The chemical problem at this site on FlgN from Desulfobacteraceae was how to grip a very polar surface. Its helices and an adjoining loop are crowded with acidic side chains, interspersed with a few basic and hydrophobic ones. Such groups are comfortable in water, so a binder that covers them has to offer suitable partners in exchange.

The target sequence: MKKNFKAVEDTLNRLYDIQADHLASFDKQALPDLEQQSAERDIEVSRLIRNVDILVKQQQIETGAETESMVFFLNNRVTKLLEQNRALQVKVHAVRDNIKNRMKQLSKGTSVIGSYRSSATAASKAKVISITN

The starting nanobody: DVQLQESGGGSVQAGGSLTLSCTASGLTSSLYYMGWYRQAPGKERELIATIFKSGYIIYKDSVQGRFIITRDNTGDNTKSTVTLQMNRLKPEDTAVYYCNTWDETTSVRTWGQGTRVTVSS

A model of the two together, with the target as the first chain:
């Protein structure tokens, strides 16, 4: 049905726009909200998966050139989303590594006399930030 | 310093409605988005809804169509109020609901104290 294809197209476009905005947020001086960004992407990915499943079930009844055209369209759009996702992974990992290094330097400055347990606590907080990955 | 005041929680029977309110004060004009998380007993805190500065809204699938987030900035530039209208409540919606803000300028998240919502069957 035309409606099922439109739902997939709309979800693909929303996810592409969201991922573009997330990529651009790494060009700012302040750290982006990694946890929120990951939650936003997860919500739209779940919608995409559901809408694609509905579309695929419909197409098991219909075959031919229209199906081939839709597969080509979906493959093209998914490829673009995967390219964005790969770029996002690089950006998120860089932020996470930067935070780890800064926390290690803080522990070094305090651990001339201080405790290594503070480093473990900082690493736990860094993991919370990286959950948005 | 940003401070959040939450209200509107309570107990309701399944199928009922509640409206949560959150007023952020001490804002600068750079505050970009506000949202609601919830945490059920024994579970991790989860995102429910976010309203962006642009007016774009995201809902978790399990609440979409039942919950409505709105923002009112018509007052003082130093305050913003966000509401979460919760309709057709289910026992699964029982949780502590947390308002939060994200300041894009400072990369600081501020959490509300939490408002308990209990939905009985």
């Amino acid at each position: 049905m035309k409606k099922n294809f439109k739902a997939v197209e709309d979800t693909l476009n929303r996810l592409y726009d969201i991922q573009a905005d997330h990529l651009a947020s790494f060009d700012k001086q302040a750290l982006p909200d990694l946890e929120q960004q990951s939650a936003e992407r997860d919500i739209e990915v779940s919608r995409l998966i559901r809408n694609v499943d509905i579309l695929v079930k419909q197409q098991q009844i219909e075959t031919g050139a229209e199906t081939e055209s839709m597969v080509f369209f979906l493959n093209n759009r998914v490829t673009k989303l995967l390219e964005q996702n790969r770029a996002l992974q690089v950006k998120v990992h860089a932020v996470r590594d930067n935070i780890k290094n800064r926390m290690k330097q803080l522990s070094k400055g305090t651990s001339v006399i201080g405790s290594y347990r503070s480093s473990a606590t900082a690493a736990s907080k860094a993991k919370v930030i990286s959950i948005t990955n | 310093d940003v401070q959040l005041q939450e209200s509107g929680g309570g107990s309701v029977q399944a199928g009922g409605s509640l409206t949560l309110s959150c007023t952020a004060s001490g804002l600068t004009s750079s505050l970009y988005y506000m949202g609601w998380y919830r945490q059920a007993p024994g579970k991790e805190r989860e995102l429910i809804a976010t309203i962006f500065k642009s007016g774009y809204i995201i809902y978790k699938d399990s609440v979409q169509g039942r919950f409505i987030i709105t923002r009112d900035n018509t007052g003082d530039n130093t305050k913003s109020t966000v509401t979460l209208q919760m309709n057709r409540l289910k026992p699964e919606d029982t949780a502590v609901y947390y308002c939060n803000t994200w300041d894009e300028t400072t990369s600081v998240r501020t959490w509300g104290q939490g408002t308990r919502v209990t939905v009985s069957s």

Residues are numbered sequentially along each chain, without an antibody numbering scheme. Every structure and outcome here is a computed prediction, with no measured affinity behind it. Each round modified the baseline, meaning the best design so far, and was compared with it.

Round 1 tried R109H in CDR3, which scored below the baseline. The arginine had formed a salt bridge with the target's D33. Histidine is shorter and mostly neutral, so it probably could not maintain that pairing, although the variant gave no reliable pose to inspect.

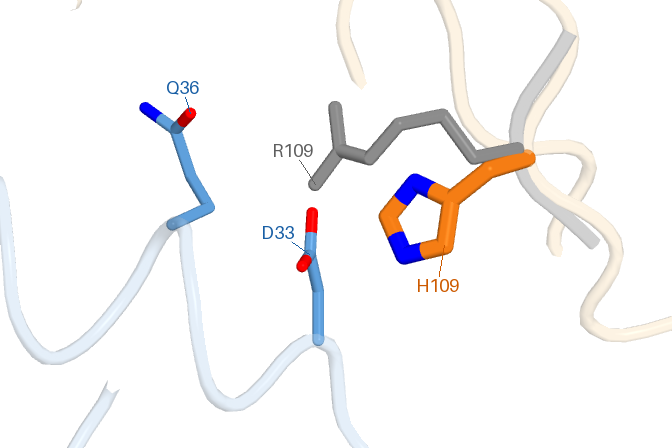
R109H overlaid on the earlier pose near target D33 and Q36, with the old side chain gray, the new one orange and target residues blue. These views use one predicted model apiece and draw its polar contacts as dashes; the text counts only contacts that most of the models share.

I58V, in round 2, was also inferior by the score. This CDR2 isoleucine had rested against the target's E40, whose side chain has a nonpolar stretch behind its charged tip. Losing a methyl group may have loosened the fit, but the variant's placement was too uncertain to tell.

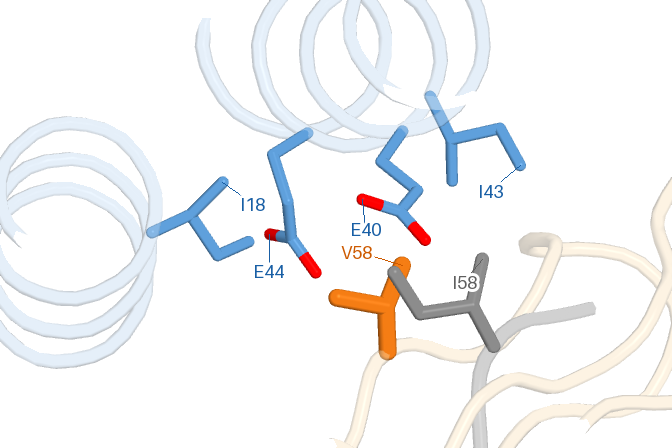
I58V beside target I18, E40, I43 and E44.

Round 3 put I58K at the same position and scored below the baseline. Lysine might seem a natural partner for E40, yet no convincing complex emerged. Together with the valine result, this suggested that position 58 needed isoleucine's hydrophobic bulk more than a complementary charge.

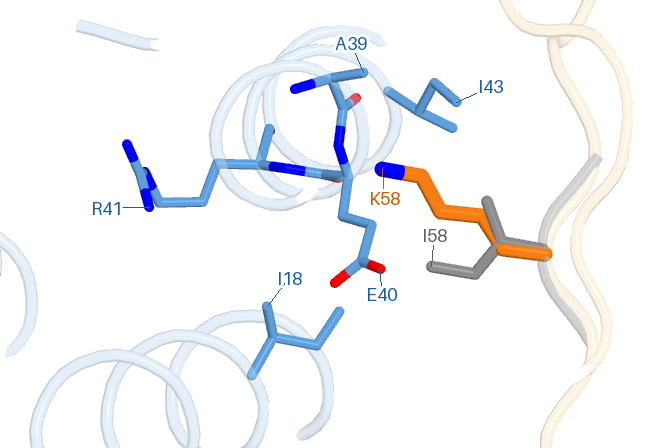
I58K overlaid on the earlier pose, with target I18, E40 and I43 among the residues shown.

With W102E in round 4, the design was inferior by the score. The CDR3 tryptophan had lain against P32 and D33 in the target's loop. Glutamate removed the ring and brought a negative charge toward an aspartate, either of which could explain why the binder found no dependable position.

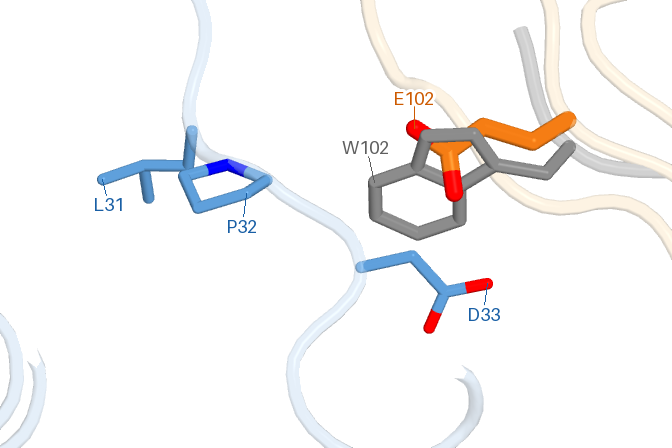
W102E overlaid on the earlier pose at target L31, P32 and D33.

Round 5's replacement, T50Q in CDR2, scored below the baseline. Threonine had both packed against the target's Q36 and hydrogen bonded to it. Glutamine can form hydrogen bonds too, but it may have been too long for the space. The model left its contacts unresolved.

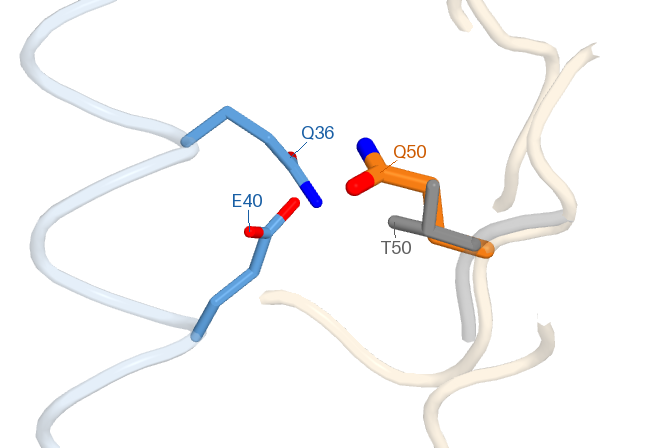
T50Q overlaid on the earlier pose next to target Q36 and E40.

Round 6 combined Y56Q/Y59P in CDR2, and the pair was inferior by the score. Y56 had only grazed the target's R14, I18 and E44, while Y59 had used its backbone to hydrogen bond with the target's R47. Proline restricts the backbone and could have disturbed that bond, but without a trustworthy pose or separate variants, the cause remained open.

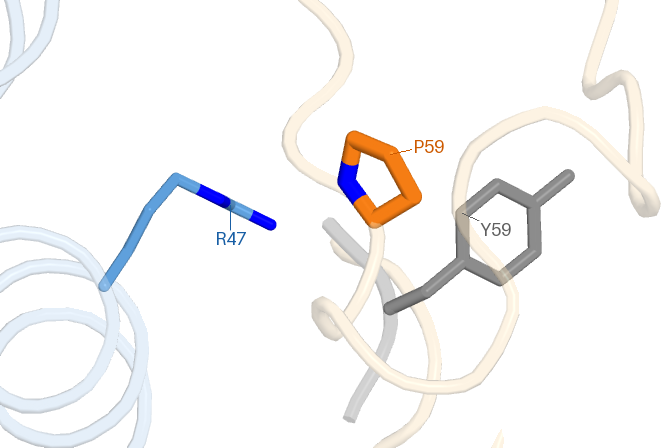
Y59P beside target R47.

E104R/T105L, both in CDR3, scored below the baseline in round 7. E104 had lightly brushed the target's K28 and A30, and T105 had brushed A30. Reversing a charge near a lysine may have been unfavorable, though the leucine's effect could not be separated, and the variant had no well-defined pose.

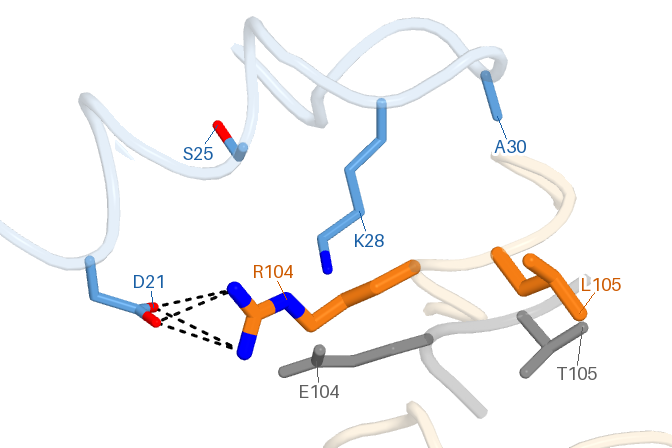
E104R/T105L near target D21, S25, K28 and A30.

Round 8 paired W102F/R109K, which scored far above the baseline and took its place. The smaller ring of F102 packed on the target's D33, where tryptophan had covered both P32 and D33. K109 kept the salt bridge to D33, packed against that residue and formed another bridge to the target's E35. Elsewhere, the binder's framework residue L47 gained packing on the target's I43, while T50 stopped packing on Q36.

Unlike the earlier replacements at these positions, these preserved a hydrophobic ring and a full positive charge while trimming their size. That may have helped CDR3 settle against the loop, but neither could be credited alone.

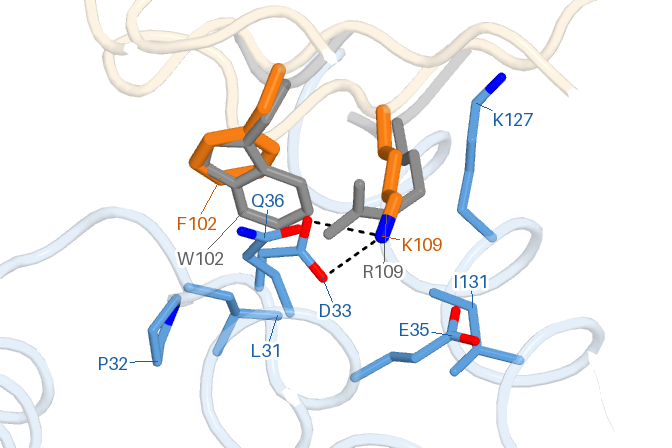
W102F/R109K with the old binder overlaid on the new pose, around target P32, D33, E35 and Q36.

In round 9, F52K in CDR2 was superior by the score and was carried forward. Phenylalanine had by then been making only marginal contact with the target's Q36 and E40. Lysine formed salt bridges with both D21 and E40, so a flexible cation appeared to suit this acidic gap better than a ring.

The pose also shifted. The binder's Y32 gained a hydrogen bond to D21, its Y56 gained one to the backbone of the target's R14, and its L47 moved from Q36 onto E40. The framework lost a salt bridge from R45 to the target's E35 and a hydrogen bond from Q64 to the target's R47.

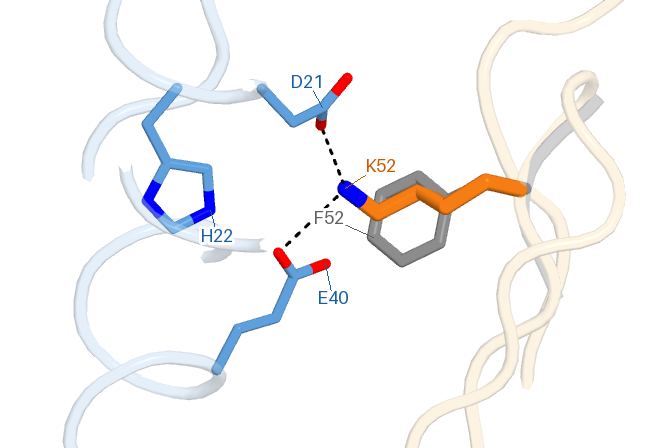
F52K with the old binder overlaid on the new pose, near target D21, H22 and E40.

Round 10 tested E104W/K109R and scored far below the baseline. In that baseline, E104 packed on the target's K28 and formed a salt bridge with it, while K109 did the same with D33. The variant could not be placed with confidence. Tryptophan could not preserve the K28 charge pair, and arginine may have fitted less well than lysine, but their shares of the loss were unknown.

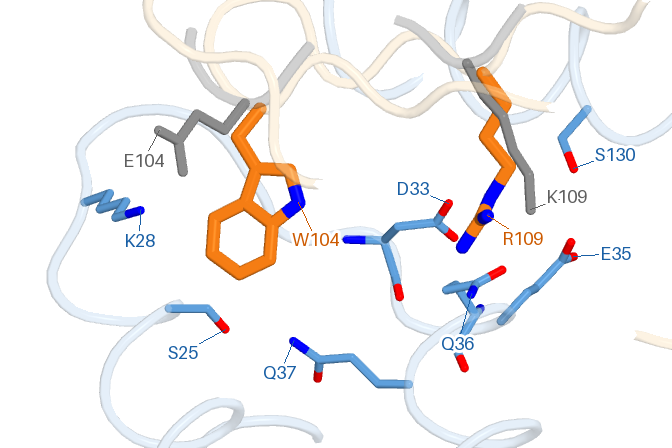
E104W/K109R overlaid on the earlier pose, with target K28, D33 and E35 among the residues shown.

The CDR3 pair N100Y/T106A was far inferior by the score in round 11. Y100 hydrogen bonded to the target's Q36, which asparagine had hardly reached, and position 106 stayed in faint contact with A30. The binder also regained L47 packing on Q36 and the bond from Q64 to R47.

However, its Y32 and Y33 lost hydrogen bonds to the target's D21 and D33 respectively, and F102 lost the packing it had by then on P32. The new contacts apparently did not compensate, though neither replacement was tested alone.

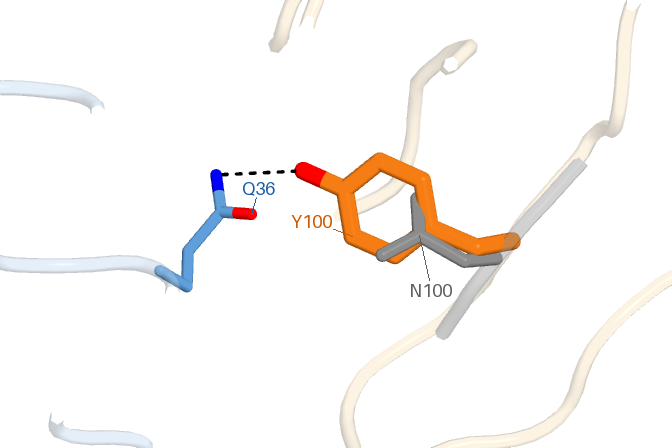
N100Y beside target Q36.

Round 12 made the single replacement K52N, which scored far below the baseline. Both salt bridges, to D21 and E40, vanished, and the shorter, neutral asparagine held no lasting contact with the target. The bonds from Y32 to D21 and from T50 to Q36 went too, as did L47 packing on E40.

In exchange, T50 bonded to E40, I58 packed on the target's E44, and Q64 bonded to R47. That these were not enough supported the inference that lysine's charge and reach anchored this region.

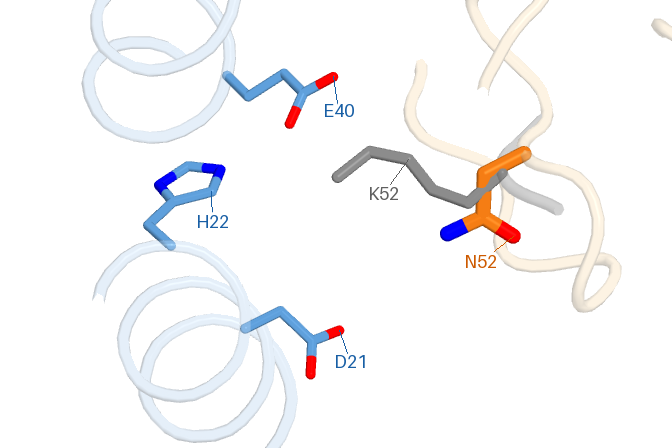
K52N near target D21, H22 and E40.

Y56N in round 13 scored about level with the baseline and was not kept. Tyrosine had packed on the target's I18 and hydrogen bonded to the backbone of R14, whereas asparagine bonded to the backbone of the target's D17. The binder's Y32 added a bond to the D21 backbone, and K52 added packing on E40. The even trade suggested that position 56 did not require a ring.

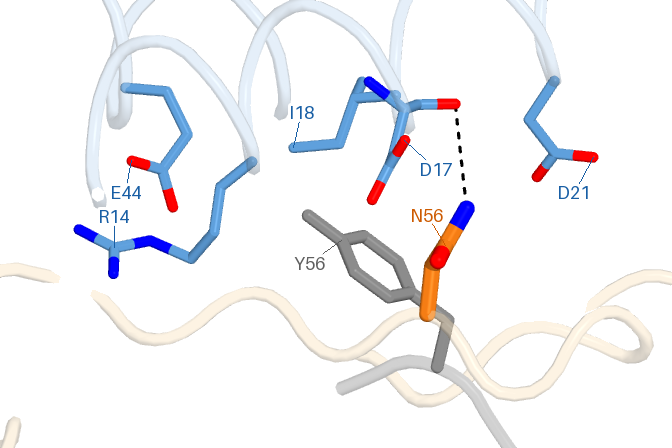
Y56N among target R14, D17, I18, D21 and E44.

Round 14 tried T50I, which was inferior by the score. Isoleucine packed on the target's Q36 and E40 but had no hydroxyl to keep the hydrogen bond to Q36, and the binder's L47 lost its packing on E40. Since glutamine had also fared poorly here, the position seemed to favor a side chain that was both small and polar.

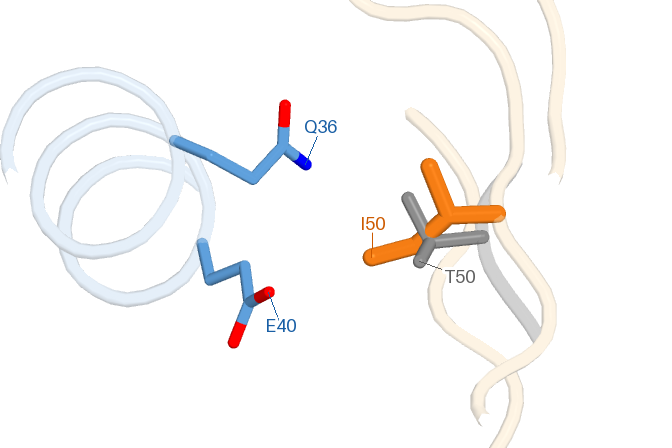
T50I next to target Q36 and E40.

In round 15, Y56Q on its own scored above the baseline and replaced it. Glutamine kept the packing on I18 and gave up the bond to the R14 backbone, while the binder's Q64 recovered its bond to R47. Its extra methylene may have let it reach I18 where asparagine did not, but the contacts did not clearly explain its advantage over tyrosine. The same replacement had been part of round 6, on a different baseline and alongside proline, which showed how little a combined result can say about one member.

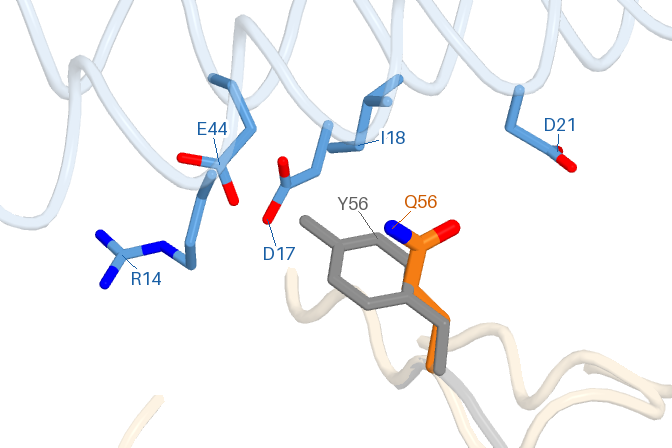
Y56Q among target R14, D17, I18, D21 and E44.

The best design overall carried F52K/Y56Q/W102F/R109K and scored far above the starting nanobody, with moderate confidence in its predicted interface.

Its sequence: DVQLQESGGGSVQAGGSLTLSCTASGLTSSLYYMGWYRQAPGKERELIATIKKSGQIIYKDSVQGRFIITRDNTGDNTKSTVTLQMNRLKPEDTAVYYCNTFDETTSVKTWGQGTRVTVSS

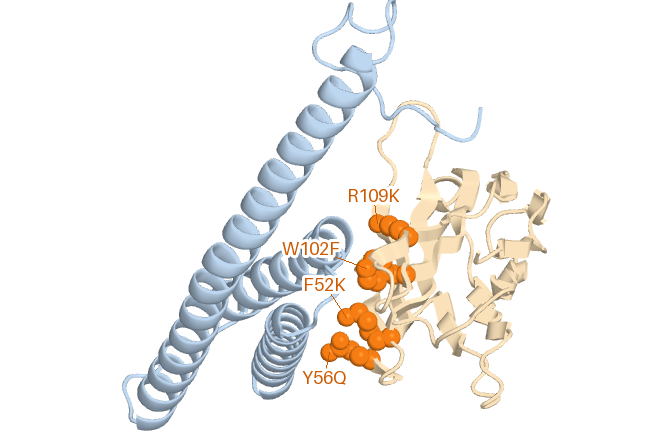
The whole final complex, with the target pale blue, the binder pale orange and the side chains that differ from the start as orange spheres.

For this target, the predictions favored charges matched to particular partners: a binder lysine at 52 between D21 and E40, and a lysine at 109 against D33, selected together with phenylalanine at 102 over P32 and D33. Acidic binder residues met the target's basic ones, E104 pairing with K28 and D61 with R47 and R50, although D61 was never varied.

Around those pairs, the models favored isoleucine at 58 against the target's I18, E40 and I43, glutamine at 56 on I18, and a small hydroxyl side chain at 50 for Q36. The binder's Y32, Y33, Y37, Y59, Q64 and S107 supplied further hydrogen bonds, and its L47 supplied packing.

The predictions argued against a neutral residue at 52, histidine at 109, an acid at 102, a smaller or charged residue at 58, and a larger one at 50. Proline at 59, tyrosine at 100 and loss of the acid at 104 were also suspect, though each was seen only alongside another replacement.